# Fitting a nanobody to a helical patch on an EthD domain

How do you grip a surface made largely of methionine, alanine, glycine and proline? These residues offer little side-chain hydrogen bonding, so a binder has to work with nonpolar shape, exposed backbone and the polar groups around the edges. That is the problem at this site on an EthD domain-containing protein from Sphingomonas, where helices lie beside a patch of strand.

Target sequence: MIVVSVMYGPDARFDEDYYLATHMPLVRERWHGLLSDARVLKGLPAPDGAKPAYQIMAELTFPSPAELQQAMGGPHAAEIMADIANFTDARPVMQVSSLID

Starting nanobody (VHH): QVQLQESGGGLVQAGGSLRLSCAASGQTSSLTQMGWFRQAPGKEREFVALIQLSGGSTYYADSVQGRFTISRDNAETTVYLQMNSLKPEDTAVYYCAAFRIDLGRYFHAEVYWGQGTQVTVSS

Backbone model:
Amino acid sequence: MIVVSVMYGPDARFDEDYYLATHMPLVRERWHGLLSDARVLKGLPAPDGAKPAYQIMAELTFPSPAELQQAMGGPHAAEIMADIANFTDARPVMQVSSLID
Amino acid sequence: QVQLQESGGGLVQAGGSLRLSCAASGQTSSLTQMGWFRQAPGKEREFVALIQLSGGSTYYADSVQGRFTISRDNAETTVYLQMNSLKPEDTAVYYCAAFRIDLGRYFHAEVYWGQGTQVTVSS
């Protein structure tokens, strides 16, 4: 299992309603048959009130590197990336990881 | 490190045609796709057309399929959008976009935007 983490820093404008109602449904629809799971995490403040390192994190799970390569090399990656401008001005931090448990 | 310049927008009657151009400059050799997006007043920016710079495959939004054609000039990194059979609902600011998407040693995904060019289709 391959996981792509897409992480948005705490200080940028972020339209959660658009993200959940429009952006994530777009991602799931366009990569239907390639994604095995897609989850969204909202960052919580620390007990002392400090902002989290990331306000929103998406975890996009693919069965193997082949599905990830097909998703990112196909026609829809550009459309999905371009849609980021509709909900945030932040440049997301991205990391590719393997699921090890 | 990539700059995009759109041109060719304007006012046209319904049923008419326009051709948009987008010239890319700077570090263009590693770009993987270029395309067009549009934003009508009060709406979100939406996909119109995309071309893969390797192999030349093209993709279109359903609303423009059969009416719009994306193409490119191989000698320079310039893409075109031929818009035929224009409708009032095609009225929007049209943005050129360029992408660098690379799953090599390090995951890399970048988008660059042009300034936009207005297209107005009158009834």

Both the structures and the effects on binding come from computation, and none has been tested experimentally. Numbering runs sequentially along each chain, with no antibody scheme, and every substitution is in the binder.

In the starting model, the binder's CDR3 covers a stretch from target L68 to A82 and reaches the strand residues M94 and V96, while binder E110 forms a salt bridge with target R91. CDR2 rests against target P75 and A78, and the framework meets target Y18, E79, A82 and N86.

## 1. L103F

With L103F, predicted binding deteriorates relative to the starting design. The CDR3 leucine sits against target L68, Q69 and M72. Phenylalanine keeps M72 and picks up G73 but leaves the other two, so the ring appears to settle in a less useful spot along the helix.

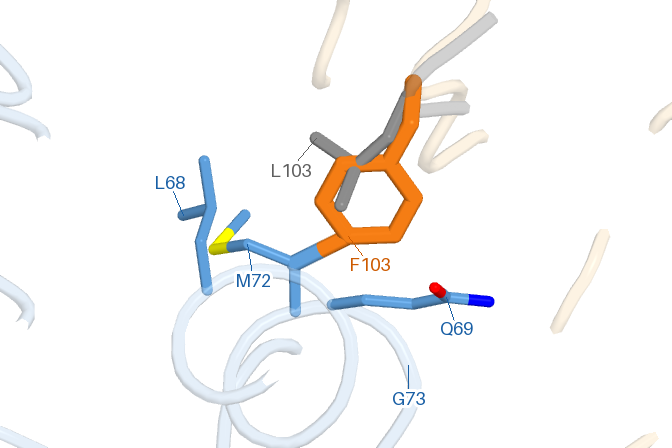
L103F beside target L68, Q69, M72 and G73, with the old side chain in gray, the new one in orange and target residues in blue. The close-ups each come from a single predicted structure, whose polar contacts are dashed; the text follows the consensus of the predictions, so the two can differ.

## 2. L103H

With L103H, the binder is expected to hold the target less firmly. Histidine retains target Q69 and M72 but misses L68, and framework F37 loses its contact with target E79. Both rings tried here give up L68, which suggests that reaching this nonpolar residue matters.

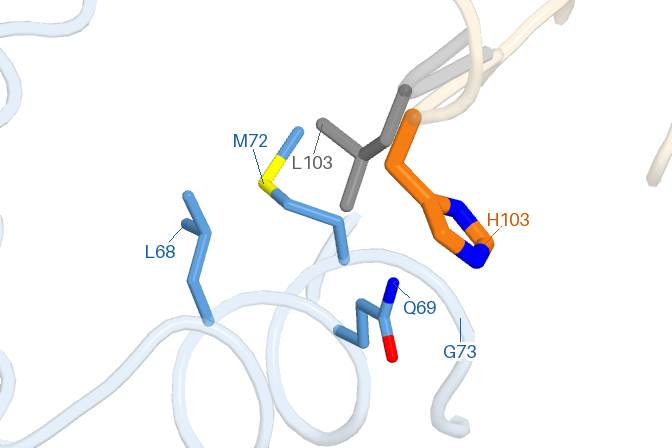
L103H with target L68, Q69, M72 and G73.

## 3. F99Y

For F99Y, predicted affinity falls far below that of the starting design. This CDR3 phenylalanine lies against target A78 and A82, and the tyrosine variant yields no reliable model of the complex. Alanine methyl groups cannot satisfy a hydroxyl, so the added oxygen may be crowded or buried without a partner, though that is only an inference.

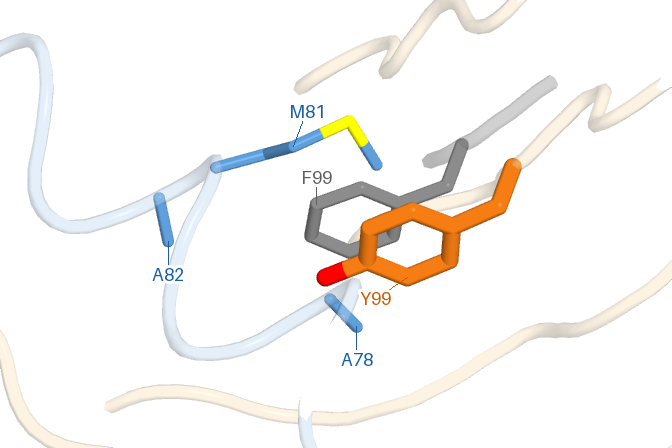
F99Y with target A78, M81 and A82.

## 4. L103I and E110K

L103I and E110K together send modeled binding sharply down, and the binder cannot be placed with confidence. Isoleucine moves the branch point of the CDR3 side chain that met target L68, Q69 and M72. Lysine puts a positive charge where glutamate paired with target R91. Repulsion is plausible, but the two effects cannot be separated.

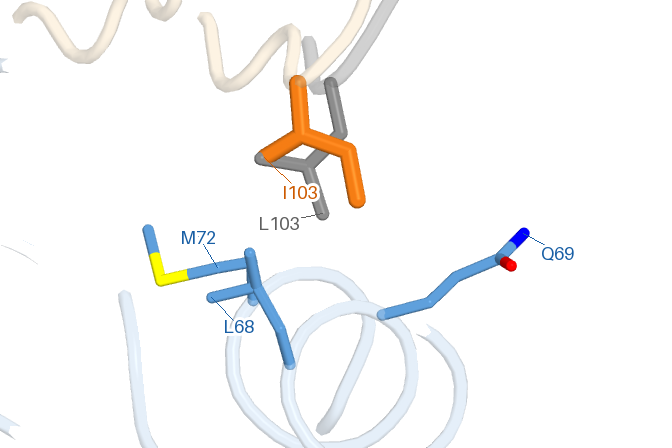
L103I with target L68, Q69 and M72.

## 5. E110S

Variant E110S is predicted to be a weaker binder. Serine is short and neutral, so the salt bridge to target R91 disappears, leaving just a graze against target M81. Binder I101 also loses target A77. The charge pair seems useful in this design, since removing it carries a cost even without introducing a positive charge.

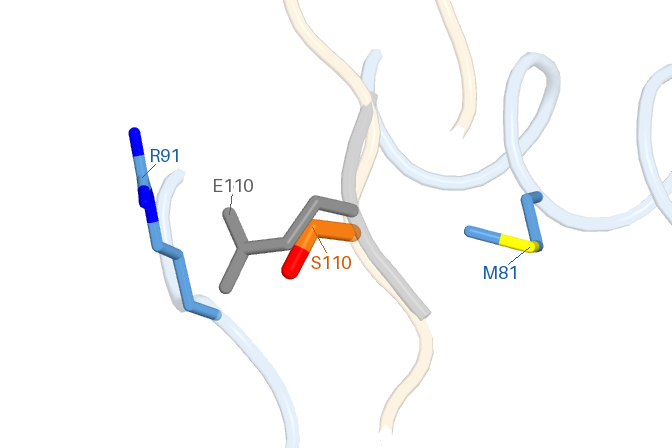
E110S with target M81 and R91.

## 6. Q33H

Predicted binding declines with Q33H. The CDR1 glutamine only brushes target G74, whereas histidine settles against target A78, and binder I101 again loses target A77. A polar ring may be a poor partner for alanine, or it may disturb the neighboring CDR3 packing.

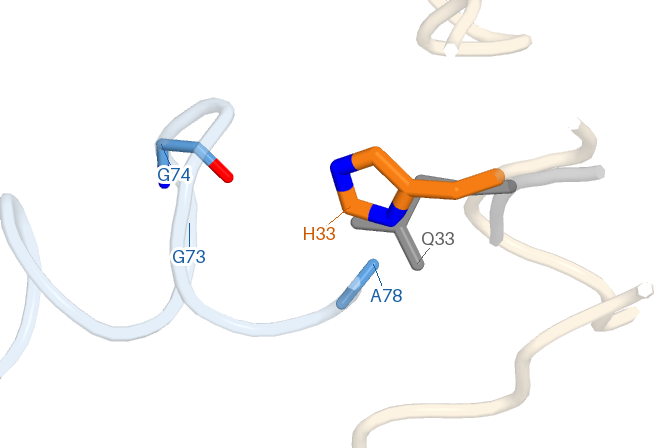
Q33H with target G73, G74 and A78.

## 7. L50R and F107I

With L50R and F107I, the modeled hold on the target is much weaker. In CDR2, arginine keeps target P75 but gives up the leucine's contact with A78. In CDR3, isoleucine keeps target M94 and V96 while trading M72 for V4. Binder I101 loses target A77 too. A charge on the nonpolar helix face is a reasonable suspect, but neither substitution is tested alone.

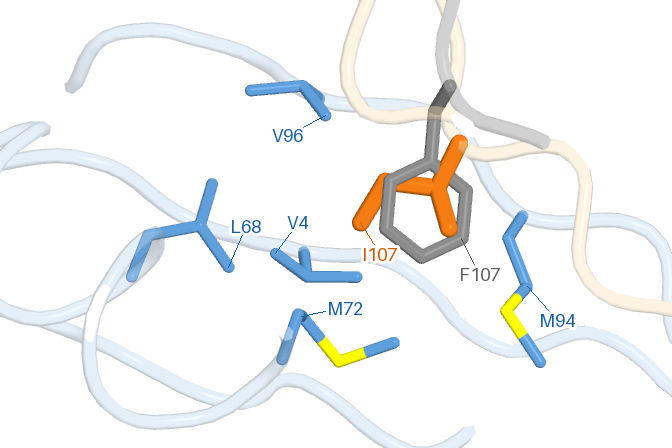
F107I with target V4, L68, M72, M94 and V96.

## 8. H108Y and V111I

Expected affinity diminishes with H108Y and V111I, both in CDR3. Position 108 has no persistent target contact with either side chain. At 111, the larger isoleucine turns a marginal touch on target M81 into real packing. That looks favorable, so the contacts do not explain the loss.

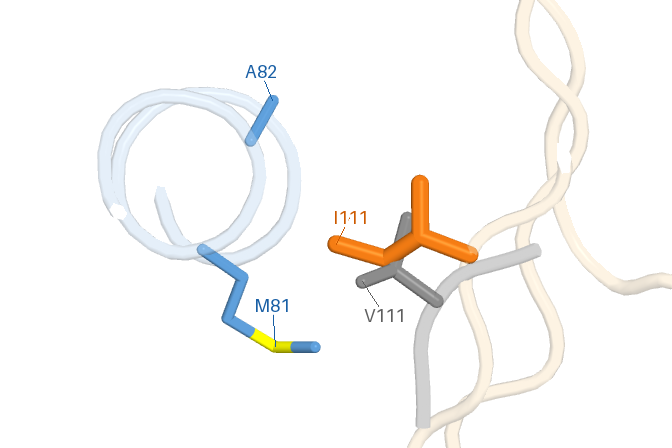
V111I with target M81 and A82.

## 9. I101L and E110R

I101L with E110R takes predicted binding steeply down and leaves the bound arrangement uncertain. The original CDR3 isoleucine nestles among target M72, A77, A78 and M81, and leucine offers the same volume in another shape. Arginine replaces the acidic partner of target R91 with a like charge. That echoes the variant containing E110K, but says little about leucine itself.

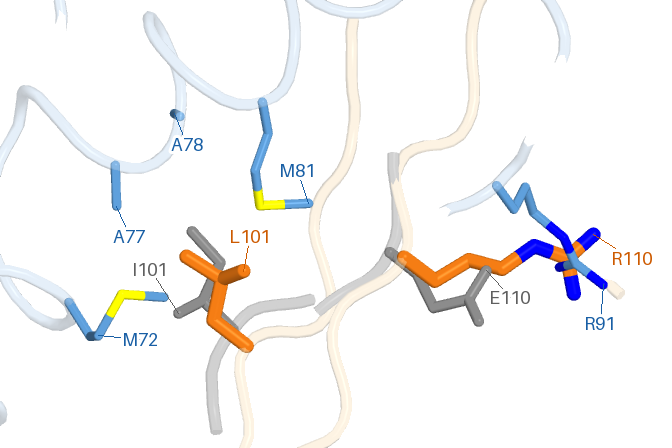
I101L and E110R with target M72, A77, A78, M81 and R91.

## 10. Y59V and F99L

The variant combining Y59V and F99L is predicted to be a much poorer binder, with no trustworthy bound structure. It removes the CDR2 ring on target P75 and the CDR3 ring on target A78 and A82. Smaller aliphatic side chains might leave gaps against these compact residues, at either position or both.

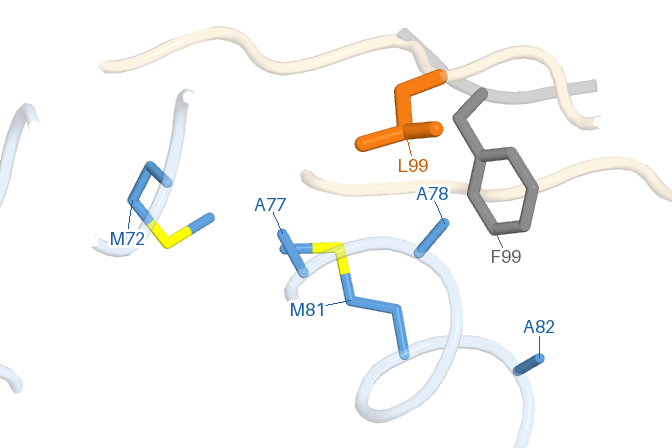
F99L with target M72, A77, A78, M81 and A82.

## 11. L50I and Y59N

Computed binding worsens with the CDR2 pair L50I and Y59N. Isoleucine keeps target A78 but loses P75, while asparagine still reaches P75 with much less surface than tyrosine. Binder Q52 gains a hydrogen bond to the backbone of target G74, and binder I101 loses target A77. The new bond apparently cannot offset the thinner packing.

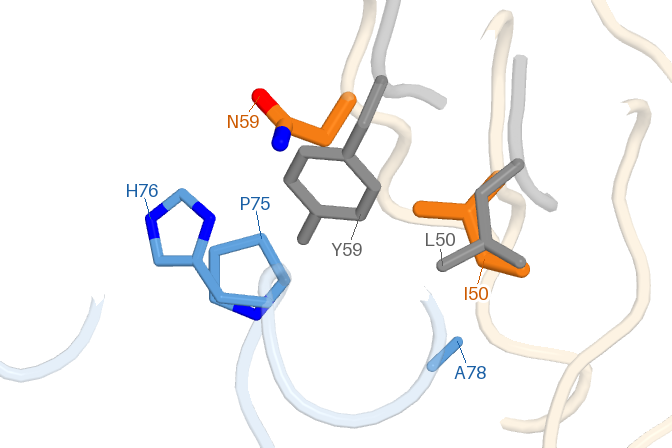
L50I and Y59N with target P75, H76 and A78.

## 12. I101V

With I101V, the binder is predicted to grip less tightly. Valine still meets target M72 and M81 but no longer reaches A77 or A78. It is just one carbon smaller, which suggests that this position needs enough length to get down to the alanines.

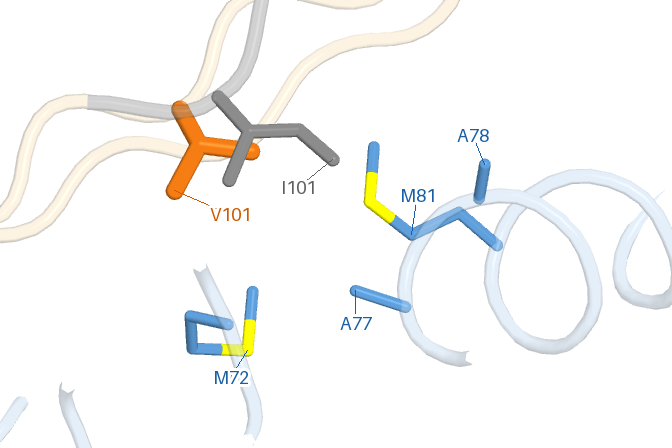
I101V with target M72, A77, A78 and M81.

## 13. Y59V and E110W

Modeled affinity drops heavily with Y59V and E110W, and no dependable pose emerges. Valine removes the ring from target P75, while tryptophan replaces the partner of target R91 with neutral bulk. Either could be responsible. Nothing has displaced the starting sequence as the best design so far.

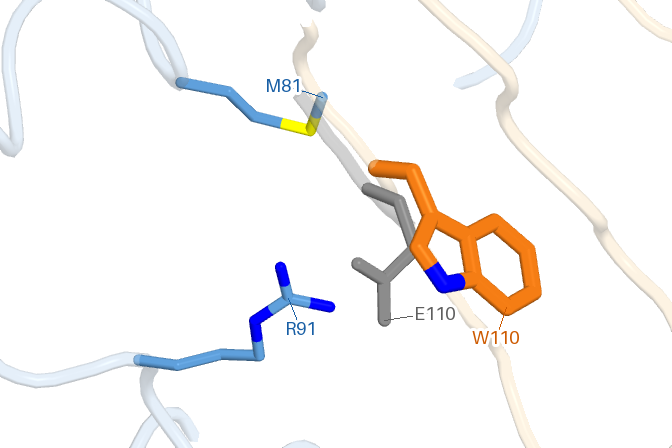
E110W with target M81 and R91.

## 14. Q33F and F107L

Q33F and F107L move predicted binding up, making this the best design so far, and both are carried forward. Where glutamine merely skimmed target G74, the CDR1 phenylalanine lies across G74, P75 and A78. The CDR3 leucine keeps target M94 and V96 but lets go of M72.

A nonpolar ring suits exposed glycine and proline, and may fit here better than the more polar histidine. Still, the gain belongs to the pair, since neither substitution is isolated.

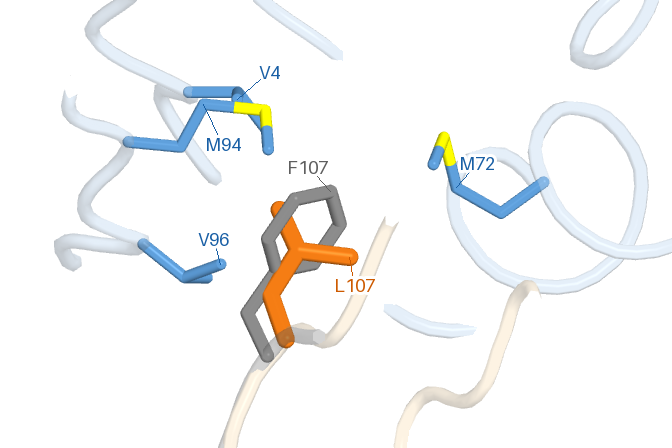
F107L with target V4, M72, M94 and V96.

## 15. I101L and L103Y

Adding I101L and L103Y gives a predicted stronger binder than the best design so far, and both are kept. In the preceding design, binder I101 touches target M72, A77 and M81; leucine exchanges M81 for A78. Tyrosine at 103 preserves target L68, Q69 and M72 and extends to P65 and V96, linking helix and strand. Framework F47 loses target E79.

Unlike phenylalanine and histidine, this ring retains L68, so position 103 can accommodate an aromatic residue. The hydroxyl, the neighboring leucine or the earlier substitutions could make the difference. Leucine's acceptability at 101 also points toward E110R as the likelier problem in variant 9.

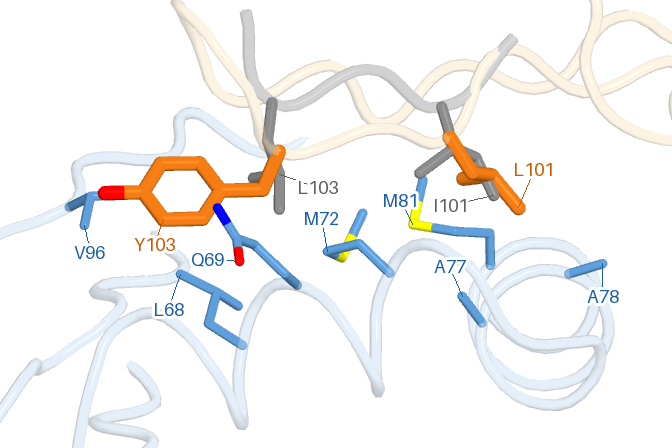
L103Y and I101L with target L68, Q69, M72, A77, A78, M81 and V96.

## 16. Q52R

With Q52R, predicted binding improves over the best design so far, and the substitution is kept. The CDR2 glutamine makes only glancing contact with target G73, while arginine hydrogen bonds to its backbone. A long donor side chain is well suited to reaching a carbonyl near the end of a helix, which plausibly explains the gain.

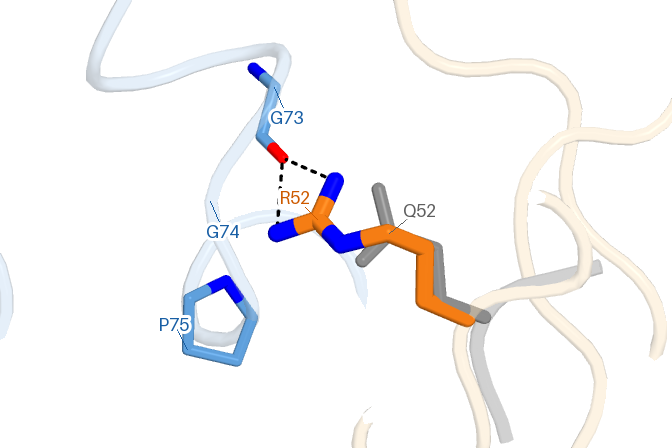
Q52R with target G73, G74 and P75.

## What this target wants from a binder

The best design overall carries Q33F, Q52R, I101L, L103Y and F107L. It is predicted to bind far better than the start, and its interface is modeled with confidence.

Final sequence: QVQLQESGGGLVQAGGSLRLSCAASGQTSSLTFMGWFRQAPGKEREFVALIRLSGGSTYYADSVQGRFTISRDNAETTVYLQMNSLKPEDTAVYYCAAFRLDYGRYLHAEVYWGQGTQVTVSS

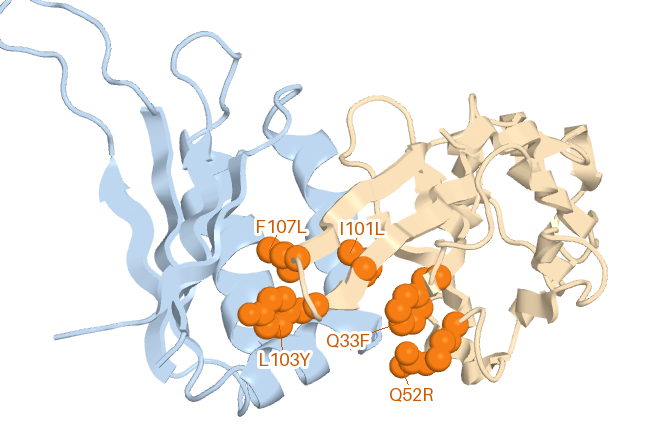
The whole final complex, with the target in pale blue, the binder in pale orange and side chains that differ from the start as orange spheres.

The predictions favor close nonpolar coverage of the helices, led by CDR3. Binder F99 supplies a plain aromatic ring for target A78 and A82, and L101 is long enough to reach A77 and A78 beside M72. Binder Y103 spans from target P65 to V96 and adds a backbone hydrogen bond to Q69. Binder L107 and A109 cover the strand around target M94, with L107 back in contact with M72.

Around the target's G73 to P75 turn, the models favor rings at binder 33 and 59, leucine at 50 and a long hydrogen-bond donor at 52. In the framework, F37 and W113 rest on target A82, while E44 and R45 engage N86. Support for the new residues at 33, 101, 103 and 107 comes from paired substitutions.

The predictions argue against a hydroxyl at 99, a shorter side chain at 101 and histidine at 33 or 103. Paired variants also warn against charge at 50 and shrinking 59 or 99. Keeping E110 is the cautious choice: every variant that replaces it is predicted to bind worse, although its salt bridge to target R91 is not among the final model's contacts.